# Mutations at the interface of a minibinder and a gene transfer agent protein

The starting design is a helical minibinder of 94 residues that lays its third helix against a gene transfer agent family protein from Paracoccus. All structures and effects on binding described here come from computational prediction, not from experiment.

Target sequence: MMEALVLIWPGGEHAFRLPLAQLELLQQKTEAGPEFLLNRINLGQWAATDLFETVRAGLIGGGLSAVEAQARVMAAFDRHPLIEFKVPAQAILGHALYGPPDDPVGEPGPVTPTPENSEKTDSGSSAPSTASQPPLA

Starting design: MTAEELLRELDRVALPPDPRPRQILEQLKDGVREARSPQQAYYLLSFAIKHLRHYYREALGEPGPPPELRELAERYLRENFPDFEEVKRRARRR

Along binder helix 3, Gln39 and Tyr43 hydrogen bond to the backbone of a target strand, while Leu44, Phe47 and His51 follow the target helix from Val87 to Tyr98. On one flank, binder Glu34 and Arg36 form salt bridges with target Lys86 and Glu84. On the other, binder Arg53 and Lys88 pair with Asp102 and Asp103 in a proline-rich target loop.

Each mutant is built on and compared with the reference, the best design so far, which is initially the starting design.

## The target strand and the polar flanks

The first mutant combines arginine 20 to asparagine, glutamine 39 to leucine and arginine 53 to glutamate. Predicted affinity falls sharply. Leucine cannot make the side-chain hydrogen bonds that Gln39 offers to the backbone of target Val6 and Ile8, and Glu53 gives up the salt bridge to target Asp102. The pose shifts, and either loss could be responsible. Position 20 has no stable contact in either form.

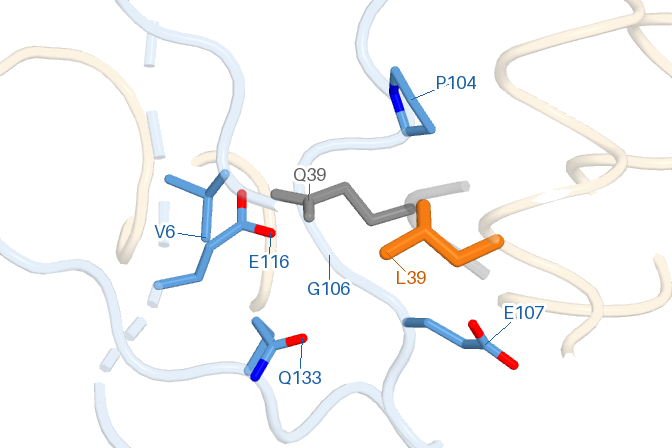
Glutamine 39 to leucine near target Val6, with the old binder overlaid on the new pose, the old side chain gray, the new one orange and target residues blue. These views use one predicted model apiece and draw its polar contacts as dashes; the text goes by what most predictions agree on, which may be fewer bonds.

With glutamate 34 to serine and arginine 94 to valine, the design ranks far lower. The short, neutral serine loses the salt bridge to target Lys86, while Val94 settles against target Glu3 in a shifted pose. The missing charge pair is a plausible cause, though it is not tested alone.

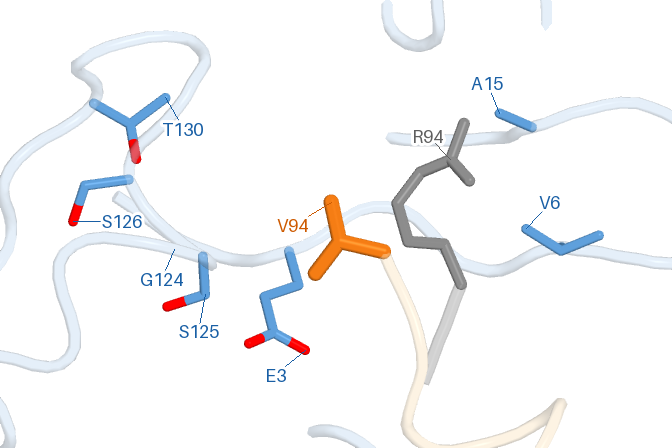
Arginine 94 to valine, with target residues including Glu3 and Val6.

Changing glutamine 27 to leucine and leucine 44 to isoleucine greatly decreases predicted affinity. In the reference, Gln27 hydrogen bonds to target Asn42 and Leu44 rests on target Val87. The mutant cannot be placed reliably, so its contacts are unknown. Leucine lacks the amide for that bond, and isoleucine, branched close to the backbone, may fit the helix less well.

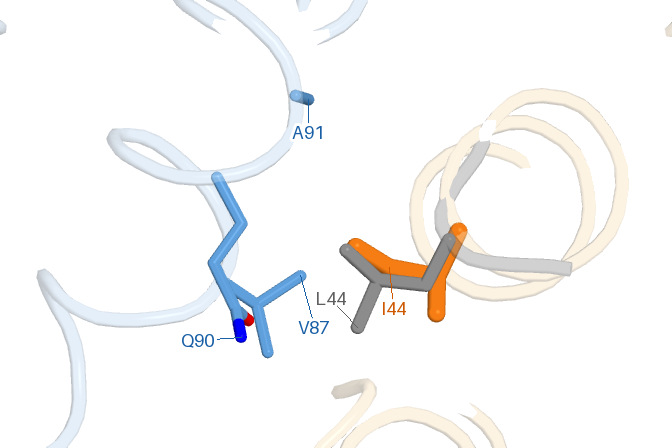
Leucine 44 to isoleucine beside target Val87, Gln90 and Ala91.

A mutant carrying aspartate 30 to glycine, arginine 90 to tyrosine and alanine 91 to methionine is far inferior by the score. The original residues only graze the target, so their contacts do not explain why no dependable pose emerges. Glycine may destabilize binder helix 2.

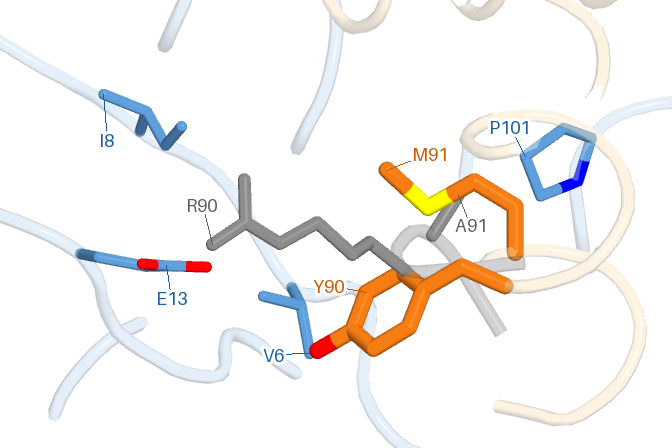
Arginine 90 to tyrosine and alanine 91 to methionine, overlaid on the earlier pose near target Val6, Ile8, Glu13 and Pro101.

## The hydrophobic center and the adjoining loop

Tyrosine 43 to leucine, phenylalanine 47 to asparagine and arginine 93 to tryptophan together leave predicted affinity about unchanged. Tyr43 spreads over target Leu5, Val6, Leu7, Ala91 and Pro101, whereas Leu43 reaches only Leu5. Asn47 gives up much of the phenyl ring's packing but stays against target Gly94 and hydrogen bonds to the backbone of target Ala91. In the shifted pose, the Trp93 backbone also bonds to target Glu3. New polar contacts may offset the lost packing, but the starting design remains the reference.

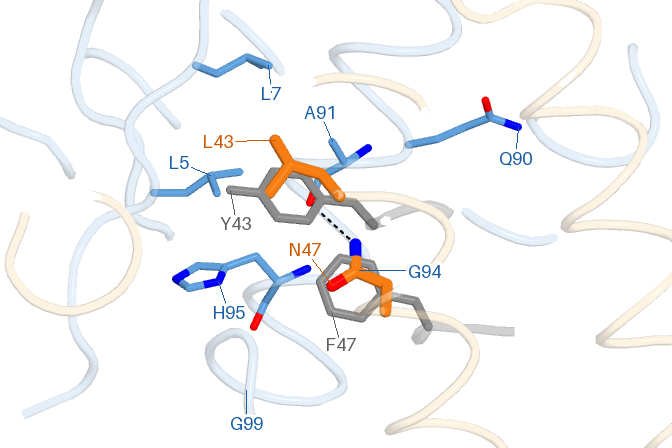
Phenylalanine 47 to asparagine and tyrosine 43 to leucine among target Leu5, Leu7, Ala91, Gly94 and His95.

The combination of glutamate 74 to lysine, arginine 90 to tyrosine and arginine 92 to glutamine ranks much worse. Lys74 removes a negative charge from beside target Asp103 and lies against target Pro104 and Val105, which looks favorable. Positions 90 and 92 remain marginal contacts. The pose moves and binder Tyr43 loses its packing against target Val6, but the contacts offer little explanation for so large a drop.

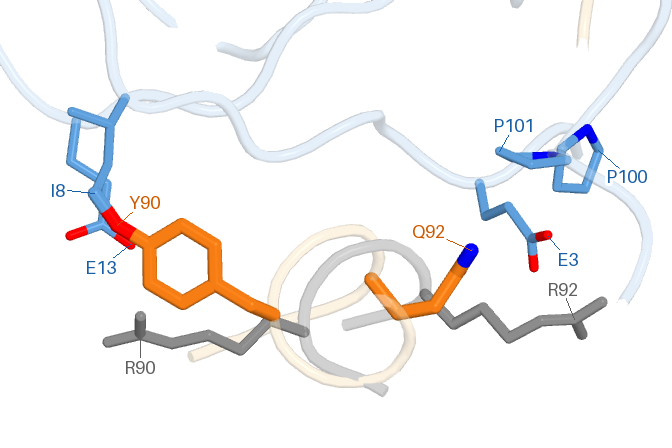
Arginine 92 to glutamine and arginine 90 to tyrosine near target Glu3, Ile8, Glu13 and Pro101, with the old binder overlaid on the new pose.

For tyrosine 42 to leucine, serine 46 to alanine and arginine 93 to glutamine, predicted affinity falls steeply. Tyr42 and Ser46 both lean on target Pro101 in the reference, while Arg93 only brushes the target. The mutant's placement is uncertain. Aromatic rings pack well against proline, and trimming both helix 3 side chains may leave the target loop poorly supported.

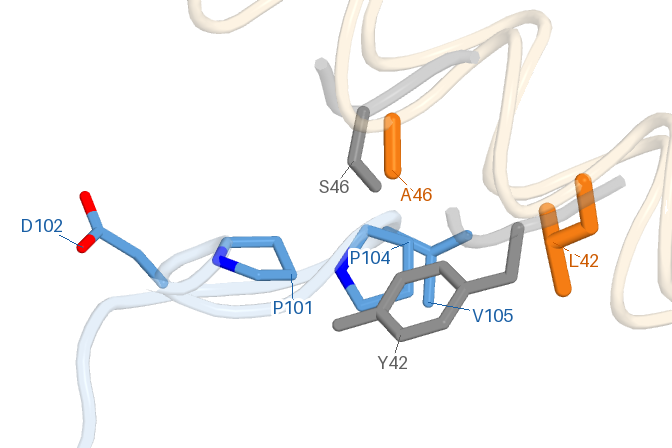
Tyrosine 42 to leucine and serine 46 to alanine beside target Pro101, Asp102, Pro104 and Val105.

Glutamine 27 to threonine, glutamine 39 to tryptophan and phenylalanine 47 to tryptophan give a mutant that ranks far lower. No convincing complex is predicted. The amides that bond to target Asn42 and the strand are gone, and tryptophan may be too bulky where Phe47 lies against target Gly94 and His95.

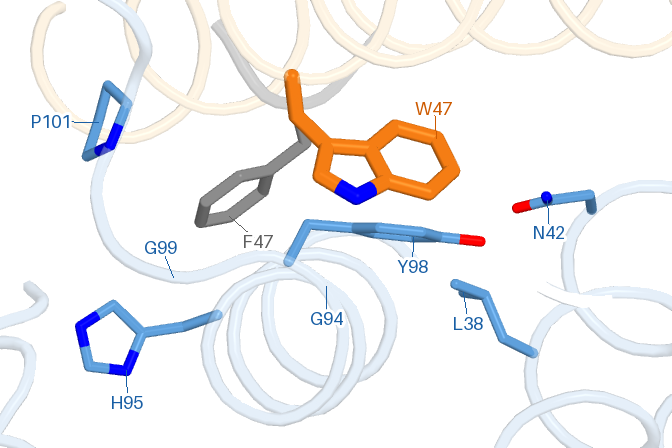
Phenylalanine 47 to tryptophan, with target residues including Gly94, His95, Tyr98 and Pro101.

## Around target Val87 and Ala91

Mutating arginine 36 to glutamate and leucine 44 to arginine causes a large decrease in predicted affinity. The binder has no trustworthy placement, but the old contacts suggest two problems. Glu36 would face a like charge in target Glu84, formerly a salt bridge partner, and Arg44 would press a charge against the nonpolar target Val87.

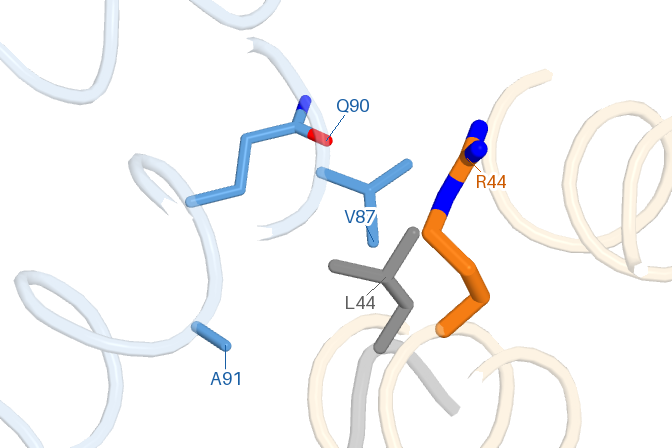
Leucine 44 to arginine near target Val87, Gln90 and Ala91.

With glutamine 39 to valine, leucine 44 to asparagine and arginine 92 to glutamate, the design is greatly inferior by the score. Its pose is unresolved. Valine cannot replace glutamine's bonds to the target strand, and asparagine is a polar partner for target Val87. Glu92 might also be repelled by target Asp103 and Glu107, which Arg92 skims.

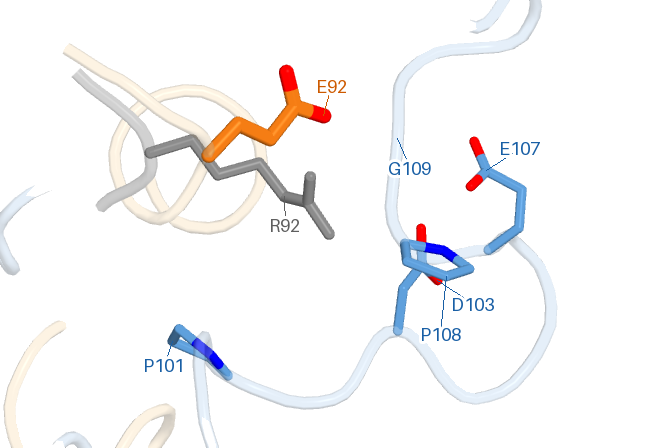
Arginine 92 to glutamate, overlaid on the earlier pose near target Pro101, Asp103 and Glu107.

Next come leucine 44 to phenylalanine, isoleucine 49 to methionine and glutamate 74 to lysine. Predicted affinity falls a long way, and the binder cannot be positioned with confidence. In the reference, Ile49 has no lasting target contact and Glu74 lies against target Val105. A rigid ring may fit target Val87 less well than leucine does, although Lys74 also appears in an earlier low-ranking mutant.

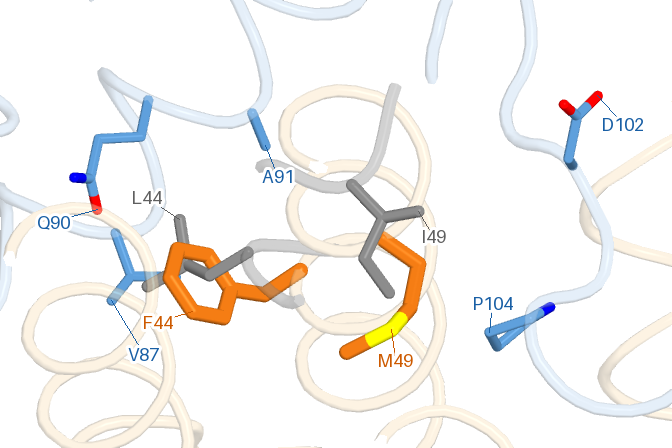
Leucine 44 to phenylalanine and isoleucine 49 to methionine, with target Val87, Gln90, Ala91, Asp102 and Pro104.

Pairing glutamine 27 to asparagine with tyrosine 43 to aspartate makes the design rank much worse. The prediction gives no reliable arrangement. Asparagine shortens the amide that reaches target Asn42, while aspartate would put a charge among target Leu5, Leu7 and Ala91. Since a mutant with Leu43 holds its rank, burying a charge seems a likelier problem than losing the ring.

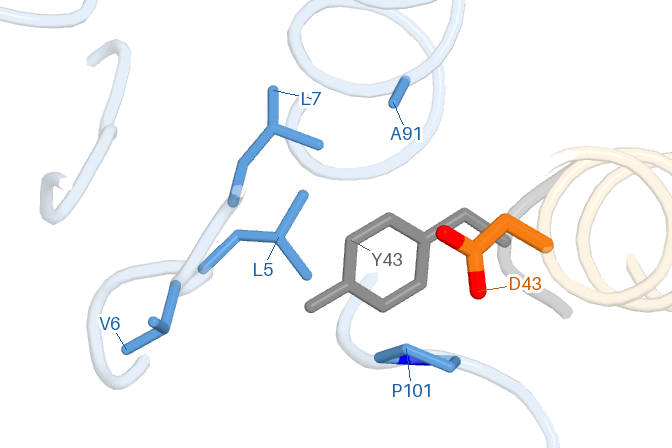
Tyrosine 43 to aspartate, overlaid on the earlier pose among target Leu5, Val6, Leu7, Ala91 and Pro101.

## The rim of the interface

Arginine 20 to tyrosine and proline 21 to valine are introduced together, and predicted affinity rises. Neither position holds a steady target contact before or after. The pose shifts, with binder Tyr42 leaving target Pro101 and binder Arg70 leaving target Pro104, so the contacts do not explain the gain. Replacing proline may change how helix 2 sits. This mutant becomes the reference.

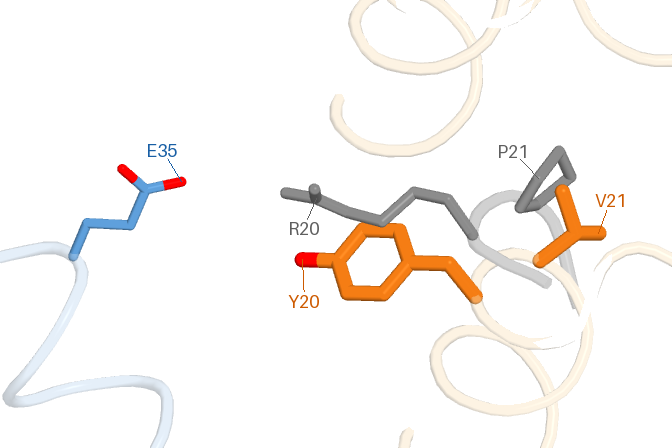
Arginine 20 to tyrosine and proline 21 to valine, shown with target Glu35.

Adding glutamate 58 to glycine, leucine 77 to lysine and phenylalanine 81 to leucine yields a design that is superior by the score. Of these positions, only 77 comes to touch the target, lightly, at Asp102, where a positive charge suits the acidic loop. As the pose adjusts, binder Gln40 gains a hydrogen bond to the backbone of target Ile8, binder Phe47 trades target Leu5 for Tyr98, and binder Phe84 meets target Asp102. The benefit may be largely indirect and cannot be assigned to one mutation. All three are carried into the new reference.

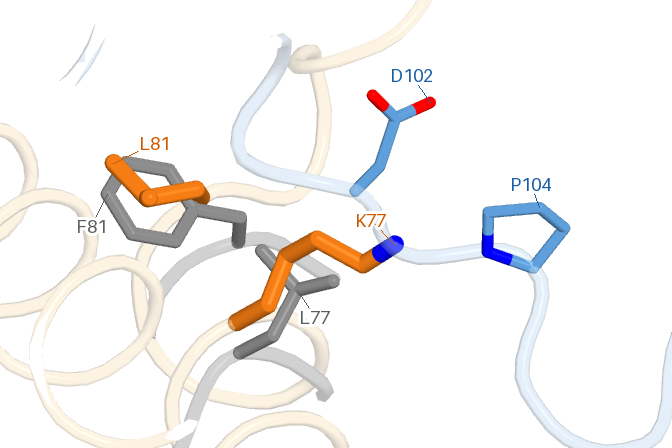
Leucine 77 to lysine and phenylalanine 81 to leucine near target Asp102 and Pro104.

## Around target Tyr98 and Asn42

On changing lysine 50 to tyrosine and arginine 70 to alanine, predicted affinity decreases sharply. Lys50 in the reference lies along target Tyr98 and hydrogen bonds to the backbone of target Tyr98 and Pro100, whereas Arg70 hardly reaches target Pro101. The mutant has no well-defined pose. Losing lysine's flexible reach to the backbone carbonyls is the likelier cause, though it is not isolated.

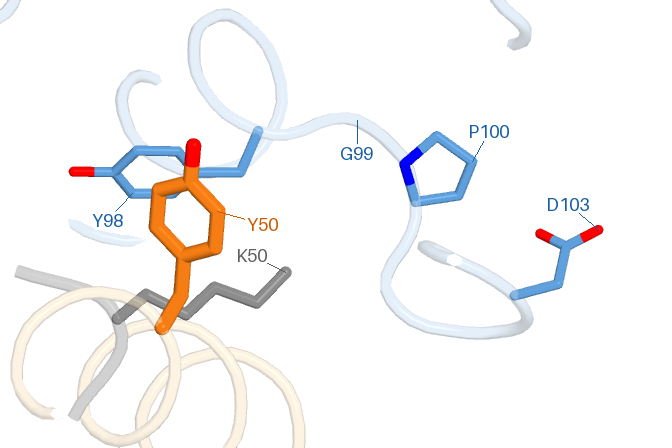
Lysine 50 to tyrosine beside target Tyr98, Gly99, Pro100 and Asp103.

A mutant with glutamine 27 to asparagine, histidine 51 to lysine and valine 87 to methionine ranks about level with the reference. Asn27 and Lys51 stay against target Asn42 and Tyr98, respectively, without the former hydrogen bonds, and binder Met87 takes over valine's contact with target Val6. Those bonds appear dispensable here while the packing persists. The mutations are not kept.

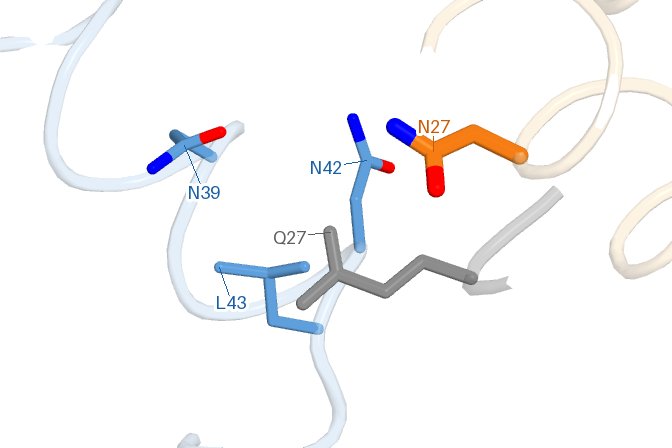
Glutamine 27 to asparagine beside target Asn39, Asn42 and Leu43.

## The interface as a whole

The best design carries arginine 20 to tyrosine, proline 21 to valine, glutamate 58 to glycine, leucine 77 to lysine and phenylalanine 81 to leucine. It ranks higher than the starting design, and its interface is predicted with confidence.

Final design: MTAEELLRELDRVALPPDPYVRQILEQLKDGVREARSPQQAYYLLSFAIKHLRHYYRGALGEPGPPPELRELAERYKRENLPDFEEVKRRARRR

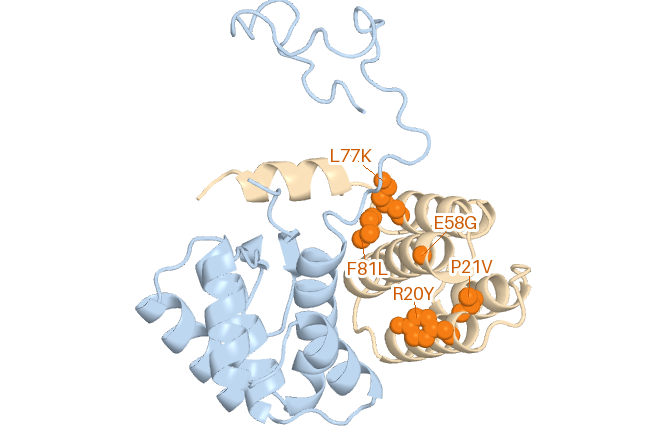
The whole final complex, with the target pale blue, the binder pale orange and side chains that differ from the start as orange spheres.

The predictions favor a binder whose helix 3 carries the interface: glutamines at 39 and 40 to bond to the target strand, a nonpolar or aromatic side chain at 43, leucine at 44 against target Val87, and lysine at 50 to reach the backbone around target Tyr98. Binder Ser46 and Phe47 cover target Pro101, although Asn47 is tolerated alongside Leu43 and Trp93. Positions 27 and 51 accept some change if they stay packed.

Around this center, the favored design matches charges, pairing binder Glu34, Arg36, Lys88, Arg90 and Arg92 with target Lys86, Glu84, Asp102, Glu13 and Glu3, respectively.

Because the mutations come in groups, each warning is an inference. The predictions argue against hydrophobic replacements at binder position 39, a negative charge at 43, changes of shape or polarity at 44, a ring at 50, and broken or reversed charge pairs. They favor keeping the central side chains and varying positions at the rim, which may alter how the binder sits on the target.